# Substitutions in a nanobody against a helix-hairpin-helix protein

The target is a bacterial helix-hairpin-helix domain-containing protein.

Target sequence: MEPSNLLPDREKASDMPNVGKPATRALTAAGYVQLEQFTKLTEAEVLKLHGVGPKAIRIIREALAANGQSFAE

Starting nanobody, numbered sequentially along the chain: QVQLVESGGGLVQAGGSLRLSCAASGFTFSDHDMGWYRQAPGKQRELVAAILNDGEPFYADFVEGRFTISRGNAKNTVYLQMNSLSVEDTAVYYCATWPYDDDDSDPGYWGQGTQVTVSS

In silico complex, binder last:
Amino acid sequence: MEPSNLLPDREKASDMPNVGKPATRALTAAGYVQLEQFTKLTEAEVLKLHGVGPKAIRIIREALAANGQSFAE
Amino acid sequence: QVQLVESGGGLVQAGGSLRLSCAASGFTFSDHDMGWYRQAPGKQRELVAAILNDGEPFYADFVEGRFTISRGNAKNTVYLQMNSLSVEDTAVYYCATWPYDDDDSDPGYWGQGTQVTVSS
């Protein structure tokens, strides 16, 4: 039986919302490419990334909330 | 023409408070996200706080609950209440606005700045 539980992240469809090109580049460069990763980060930590503005933060927060999730405190 | 005019800066002792104001004109204020940035000598300009067009605020980590951003859409003005100031808060504080369209990470227009100096 093939180990099916070890799929690379690149093979899954991204669940990230559209946050625009500057924010997408900044998040990707920092290694944040899946929505669940933001449950381990505060909004302030993500806002520190150059290229990520307050509207991008709200978009991610709303996407997390749609999955019953939230940013860390 | 877009105009952002800061006021309320000055000299204050550590532990003190200041309230900054930014009067805006030349655009539909209520449609735009607004922010406060600061720049200390020898440092890069950094975001202090932002407030979205619906009034939702965001703060940098270093604010640590000491500052409150707010907006009066009827007055075309954004405010920054700064409490518990320390020497590390000494900087020129700039009002800024993001473009009407979302997802741009950098503000498109800036004020001239107001100096805040905190003495020990």

All structures and binding effects here are predicted by computer, and none is measured.

## Mutant 1

The binder's L52, in CDR2, rests against P54 and R58 of a target helix. Would L52T tighten or loosen the grip?

Prediction: Loosen it. No reliable pose emerges, perhaps because threonine is too short and polar to replace leucine. The start remains the running best.

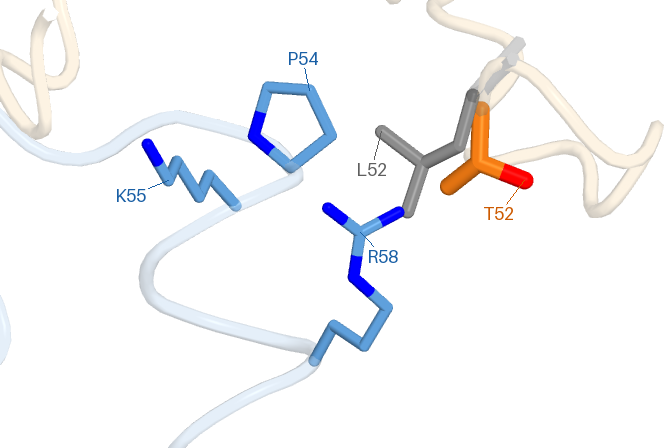
L52T beside target P54, K55 and R58, with the old side chain gray, the new one orange and target residues blue. These views use one predicted model apiece and draw its polar contacts as dashes; a bond that most other predictions lack is treated as absent in the text.

## Mutant 2

The binder's N53 (CDR2) grazes target R58, while its Y100 (CDR3) has no lasting contact. What does N53D/Y100G do to affinity?

Prediction: Leaves it about unchanged, and the pair is not kept. Neither new residue holds onto the target, which may explain the tolerance.

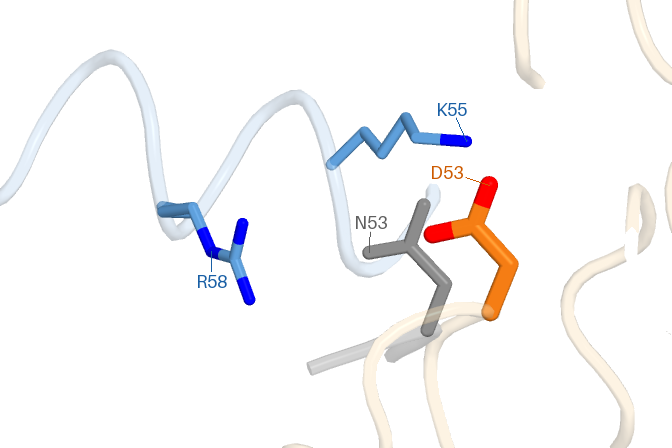
N53D with target K55 and R58.

## Mutant 3

W98, in CDR3, lies against target P54. After W98Y, does the binder attach better?

Prediction: Yes, it attaches better, and this mutant becomes the running best. Tyrosine only brushes target P54, which binder L52 releases, but binder D104 now meets target P54 and K55. The smaller ring may let CDR3 settle closer.

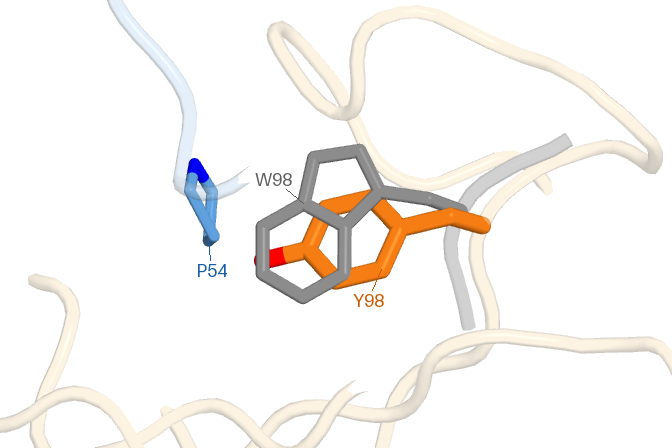
W98Y with target P54.

## Mutant 4

E56, in CDR2, forms salt bridges with target R58 and R61. How does E56Y change binding?

Prediction: It erodes binding severely, leaving no dependable pose. A neutral ring presumably cannot replace a carboxylate shared by two arginines.

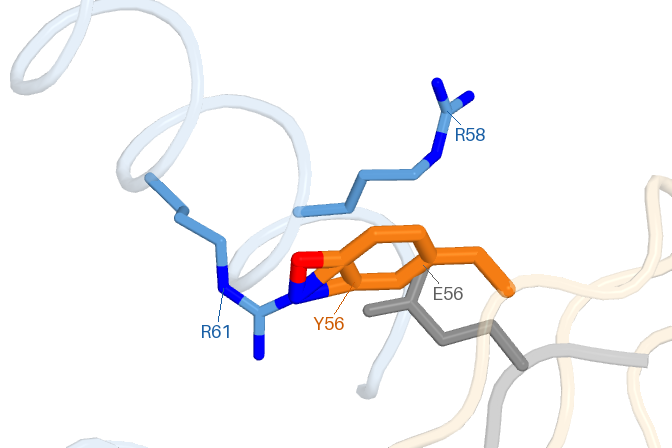
E56Y with target R58 and R61.

## Mutant 5

D33, in CDR1, forms a salt bridge with target K55. If the running best acquires D33E, which way does binding move?

Prediction: Sharply downward. In a shifted pose, glutamate touches target P54 and K55, trading the salt bridge for a hydrogen bond to that lysine's backbone. Binder L52, F58 and Y98 gain packing, but D104 loses its own. The charge is unchanged, so the extra length is the likely problem.

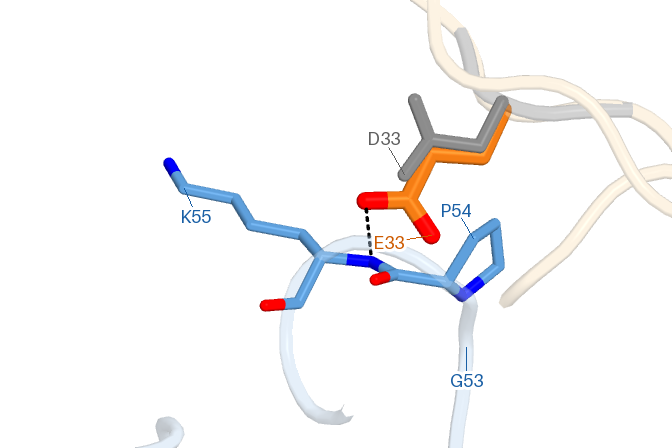
D33E with target G53, P54 and K55, the old binder overlaid on the new pose.

## Mutant 6

S105, in CDR3, sits against target P22 and G51. Would you expect S105P to help the binder engage?

Prediction: No, it should hinder engagement. Proline keeps both contacts, and binder Y98 gains packing against target P54, but binder D104 leaves target P54 and K55. Proline's rigid backbone may reshape the loop.

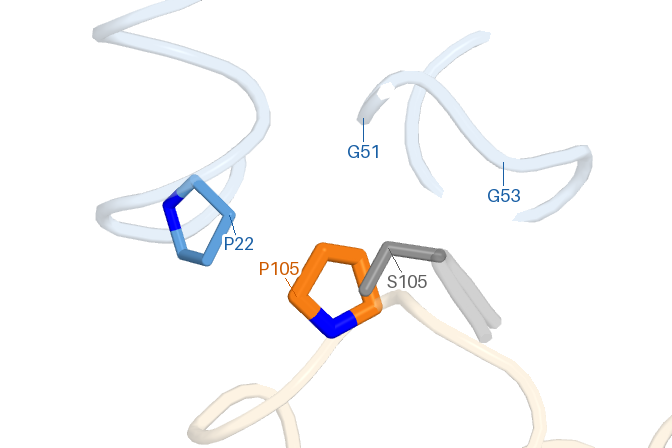
S105P with target P22, G51 and G53.

## Mutant 7

Neither D31 (CDR1) nor N53 (CDR2) touches the target steadily in the running best. Would D31E/N53D tighten or loosen the grip?

Prediction: Loosen it. Both positions still lack lasting contacts. Binder D104 loses its packing, while binder L52 and Y98 meet target P54. These contacts do not readily explain the decline.

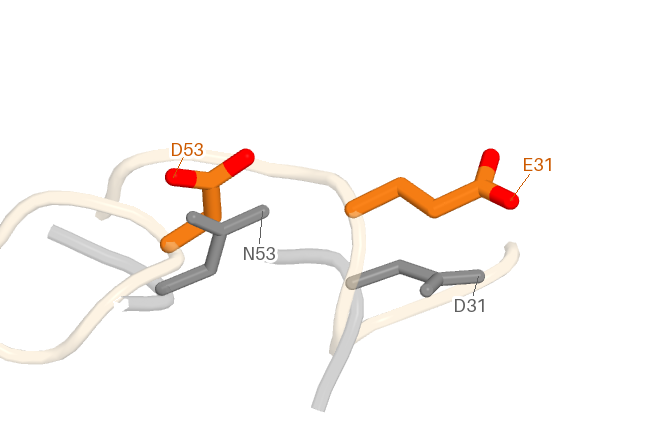
D31E and N53D, with no target residue near enough to draw.

## Mutant 8

The binder's S105 touches target P22 and the loop residue G51. What does S105I do to affinity?

Prediction: Lowers it greatly, with no trustworthy pose. A bulky, branched side chain probably fits poorly so near the target's backbone.

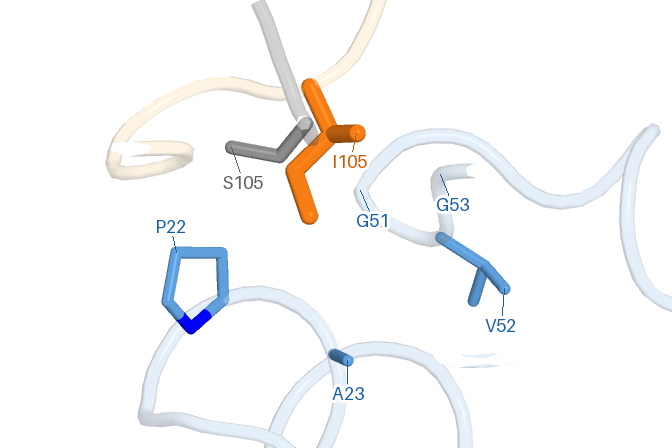
S105I with target P22, A23, G51, V52 and G53.

## Mutant 9

D54, in CDR2, makes a salt bridge with target R58. After D54Y, does the binder attach better?

Prediction: No, it attaches far less well and cannot be placed with confidence. Losing the negative charge opposite the arginine is a likely cause.

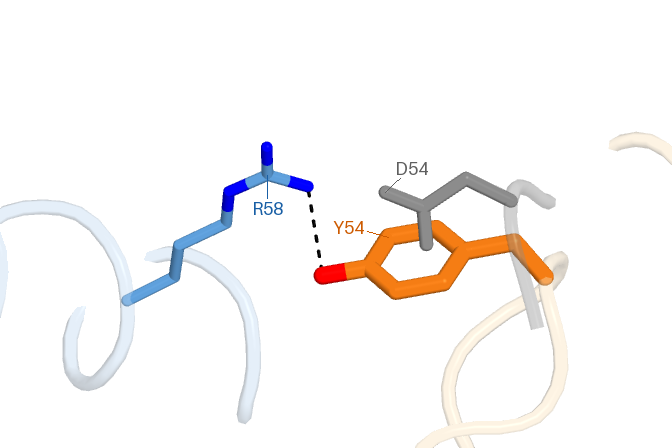
D54Y with target R58.

## Mutant 10

Binder D54 pairs with target R58, and binder S105 meets target P22 and G51. How does D54T/S105K change binding?

Prediction: It erodes binding badly, and no convincing pose results. One substitution removes an acid and the other replaces a small residue with a long, positive one. Either could be responsible.

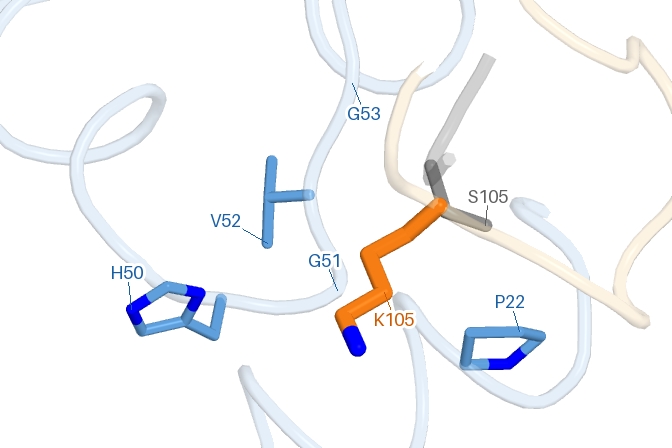
S105K with target P22, H50, G51, V52 and G53.

## Mutant 11

Binder D33 pairs with target K55, while Y59 in CDR2 skims target A44 and L47. Which way would D33N/Y59F move binding?

Prediction: Steeply downward. Asparagine only grazes target K55, and phenylalanine only target A44. Target P54 gains binder L52 and Y98 but loses D104. The missing salt bridge is a plausible cause, as with D33E, though Y59F may contribute.

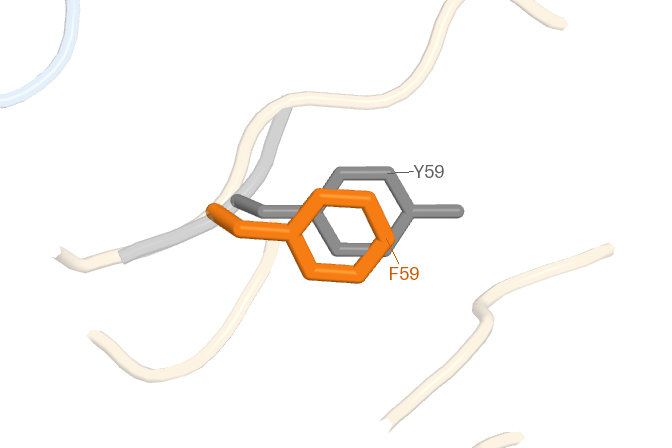
Y59F, with no target residue close enough to show.

## Mutant 12

In CDR2, L52 leans on target R58, and the binder's F58 covers target P54 and I57. Should L52E/F58I help engagement?

Prediction: No, it should hinder it. Glutamate bridges to target R58 and touches P54 and K55, while isoleucine adds target L47. But the pose shifts, and despite new contacts from binder D33 and Y98, binder D54 and E56 lose their salt bridges. The added acid may compete with its neighbors, though its effect is not isolated.

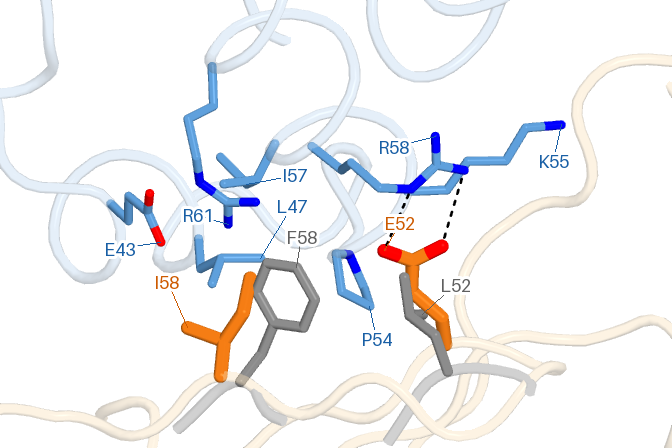
L52E and F58I with target L47, P54, K55, I57, R58 and R61.

## Mutant 13

Binder F58 contacts target P54 and I57, and D104 in CDR3 contacts target P54 and K55. Would F58M/D104S tighten or loosen the grip?

Prediction: Tighten it, and both substitutions join W98Y in the running best. Methionine spans target L47, P54 and I57, while serine merely brushes target P22. Binder D33, L52 and Y98 close around target P54, although binder D61 loses a salt bridge to target K48. Better nonpolar packing may explain the gain, but neither substitution can be credited alone.

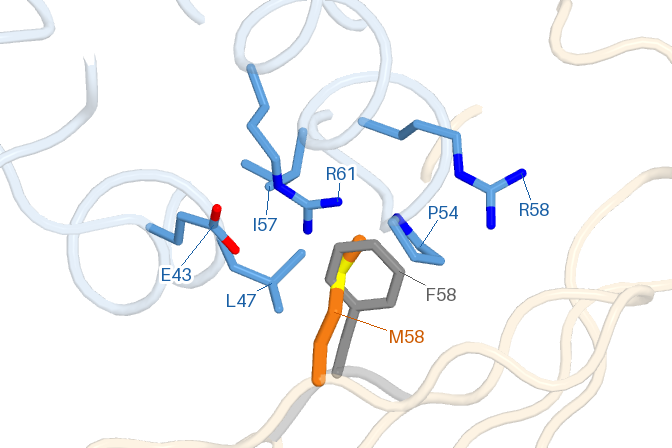
F58M with target E43, L47, P54, I57, R58 and R61.

## Mutant 14

Binder L52 now lies across target P54, K55 and R58. What does L52D do to affinity?

Prediction: Lowers it sharply, leaving no reliable pose. Despite the positive charges nearby, this spot seems to need a nonpolar side chain, consistent with the threonine and glutamate mutants.

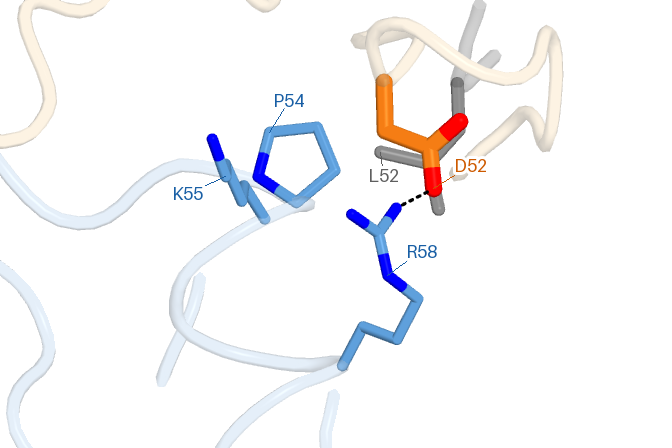
L52D with target P54, K55 and R58.

## Mutant 15

Binder M58 covers target L47, P54 and I57. D106, in CDR3, touches target H50 and hydrogen-bonds to the backbone of target G51. After M58L/D106E, does the binder attach better?

Prediction: No, much less well. Leucine keeps methionine's contacts and adds target E43, while glutamate keeps only the hydrogen bond. Target K55 loses both its salt bridge to binder D33 and its contact with binder L52. Those losses may matter most, but cannot be traced to one substitution.

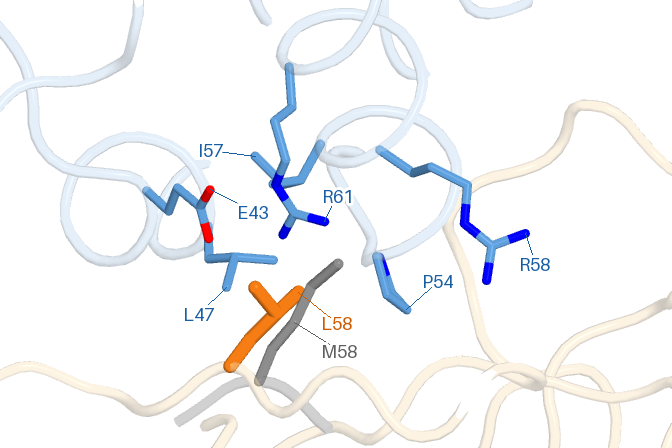
M58L with target E43, L47, P54, I57, R58 and R61.

## Mutant 16

Binder D106 engages the target loop at H50 and G51. How does D106N change binding?

Prediction: It leaves binding about as is, and is not kept. Asparagine releases target H50 but retains the hydrogen bond to G51, suggesting that the charge is dispensable here.

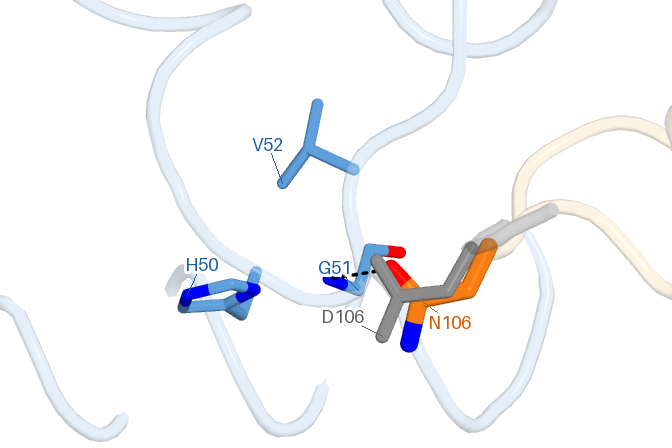
D106N with target H50, G51 and V52.

## Mutant 17

Binder S105 now rests on target G51 alone. Which way would S105L move binding?

Prediction: Downward. Leucine finds no stable contact, and binder D106 loses target H50. As with the other replacements here, there seems to be little room beyond serine.

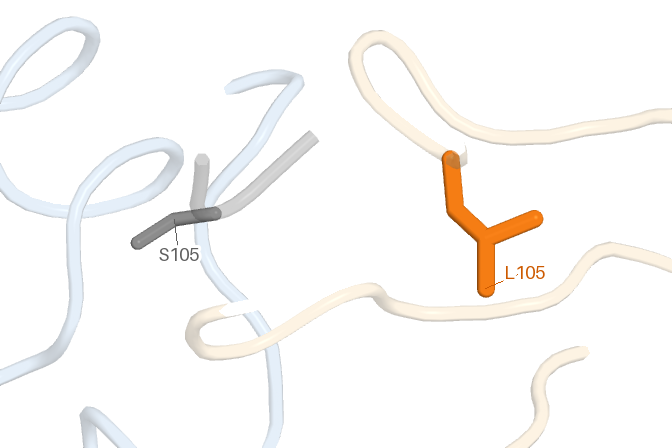
S105L, the old binder overlaid on the new pose, with no target residue near enough to draw.

## Mutant 18

Binder M58 meets target L47, P54 and I57, and binder Y98 shares that proline. Would you expect M58I/Y98M to help engagement?

Prediction: No, it should hinder it greatly. Both positions keep their partners, but the pose shifts. Binder D106 loses target H50 and G51, and binder D61 approaches the like-charged target E45. Altered side-chain shape at either position may tilt the binder.

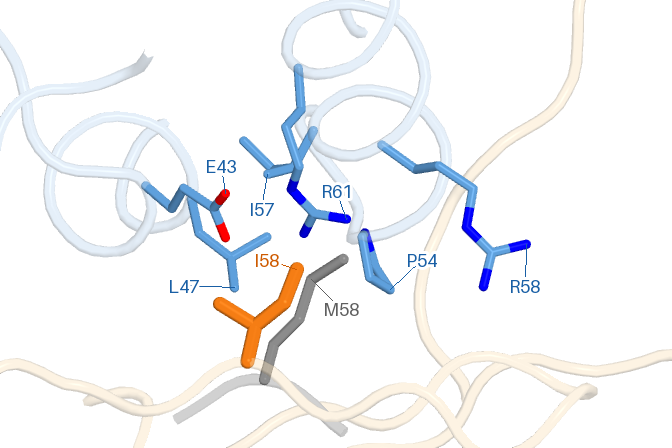
M58I with target E43, L47, P54, I57, R58 and R61.

## Mutant 19

Binder D54 holds its salt bridge to target R58. Would D54K tighten or loosen the grip?

Prediction: Loosen it greatly. Lysine makes no steady contact, binder E56 loses its bridge to target R58, and binder D33 and L52 lose their hold on target K55. Repulsion from this positive helix is the likely reason.

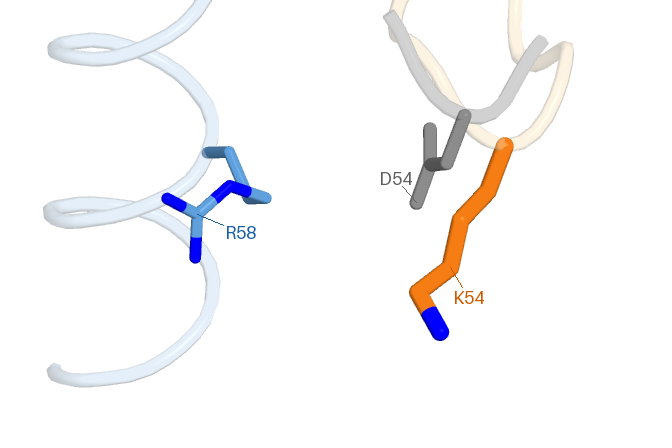
D54K with target R58.

## What this target wants from a binder

The best design overall is mutant 13, carrying F58M/W98Y/D104S. It is predicted to bind far better than the start, with moderate confidence in its modelled interface.

Final sequence: QVQLVESGGGLVQAGGSLRLSCAASGFTFSDHDMGWYRQAPGKQRELVAAILNDGEPMYADFVEGRFTISRGNAKNTVYLQMNSLSVEDTAVYYCATYPYDDDSSDPGYWGQGTQVTVSS

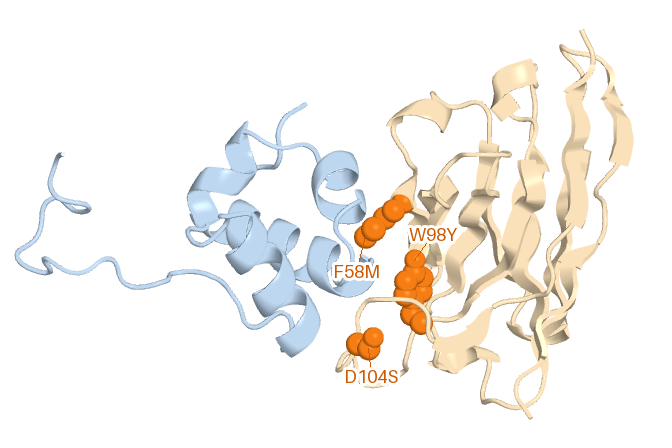
The whole final complex, with the target pale blue, the binder pale orange and side chains that differ from the start as orange spheres.

The predictions favor acids facing the target's positive helix: binder D33 opposite target K55, binder D54 opposite target R58, and binder E56 opposite target R58 and R61. Reach appears to matter as well as charge, since glutamate cannot replace aspartate at binder position 33.

They also favor nonpolar packing around target P54, supplied by binder A50, L52, M58 and Y98, with the binder's framework L47 against the target's own L47. Tyrosine is preferred to tryptophan at binder position 98, while methionine at 58 is supported only alongside D104S. Facing the target loop at G51, they favor a small serine at binder position 105 and a hydrogen-bonding aspartate or asparagine at 106.

The predictions argue against removing or reversing the acids that face the helix, placing polar residues at binder position 52, and adding bulk or rigidity at 105. They also disfavor new contacts that come at the cost of the salt bridges to that helix.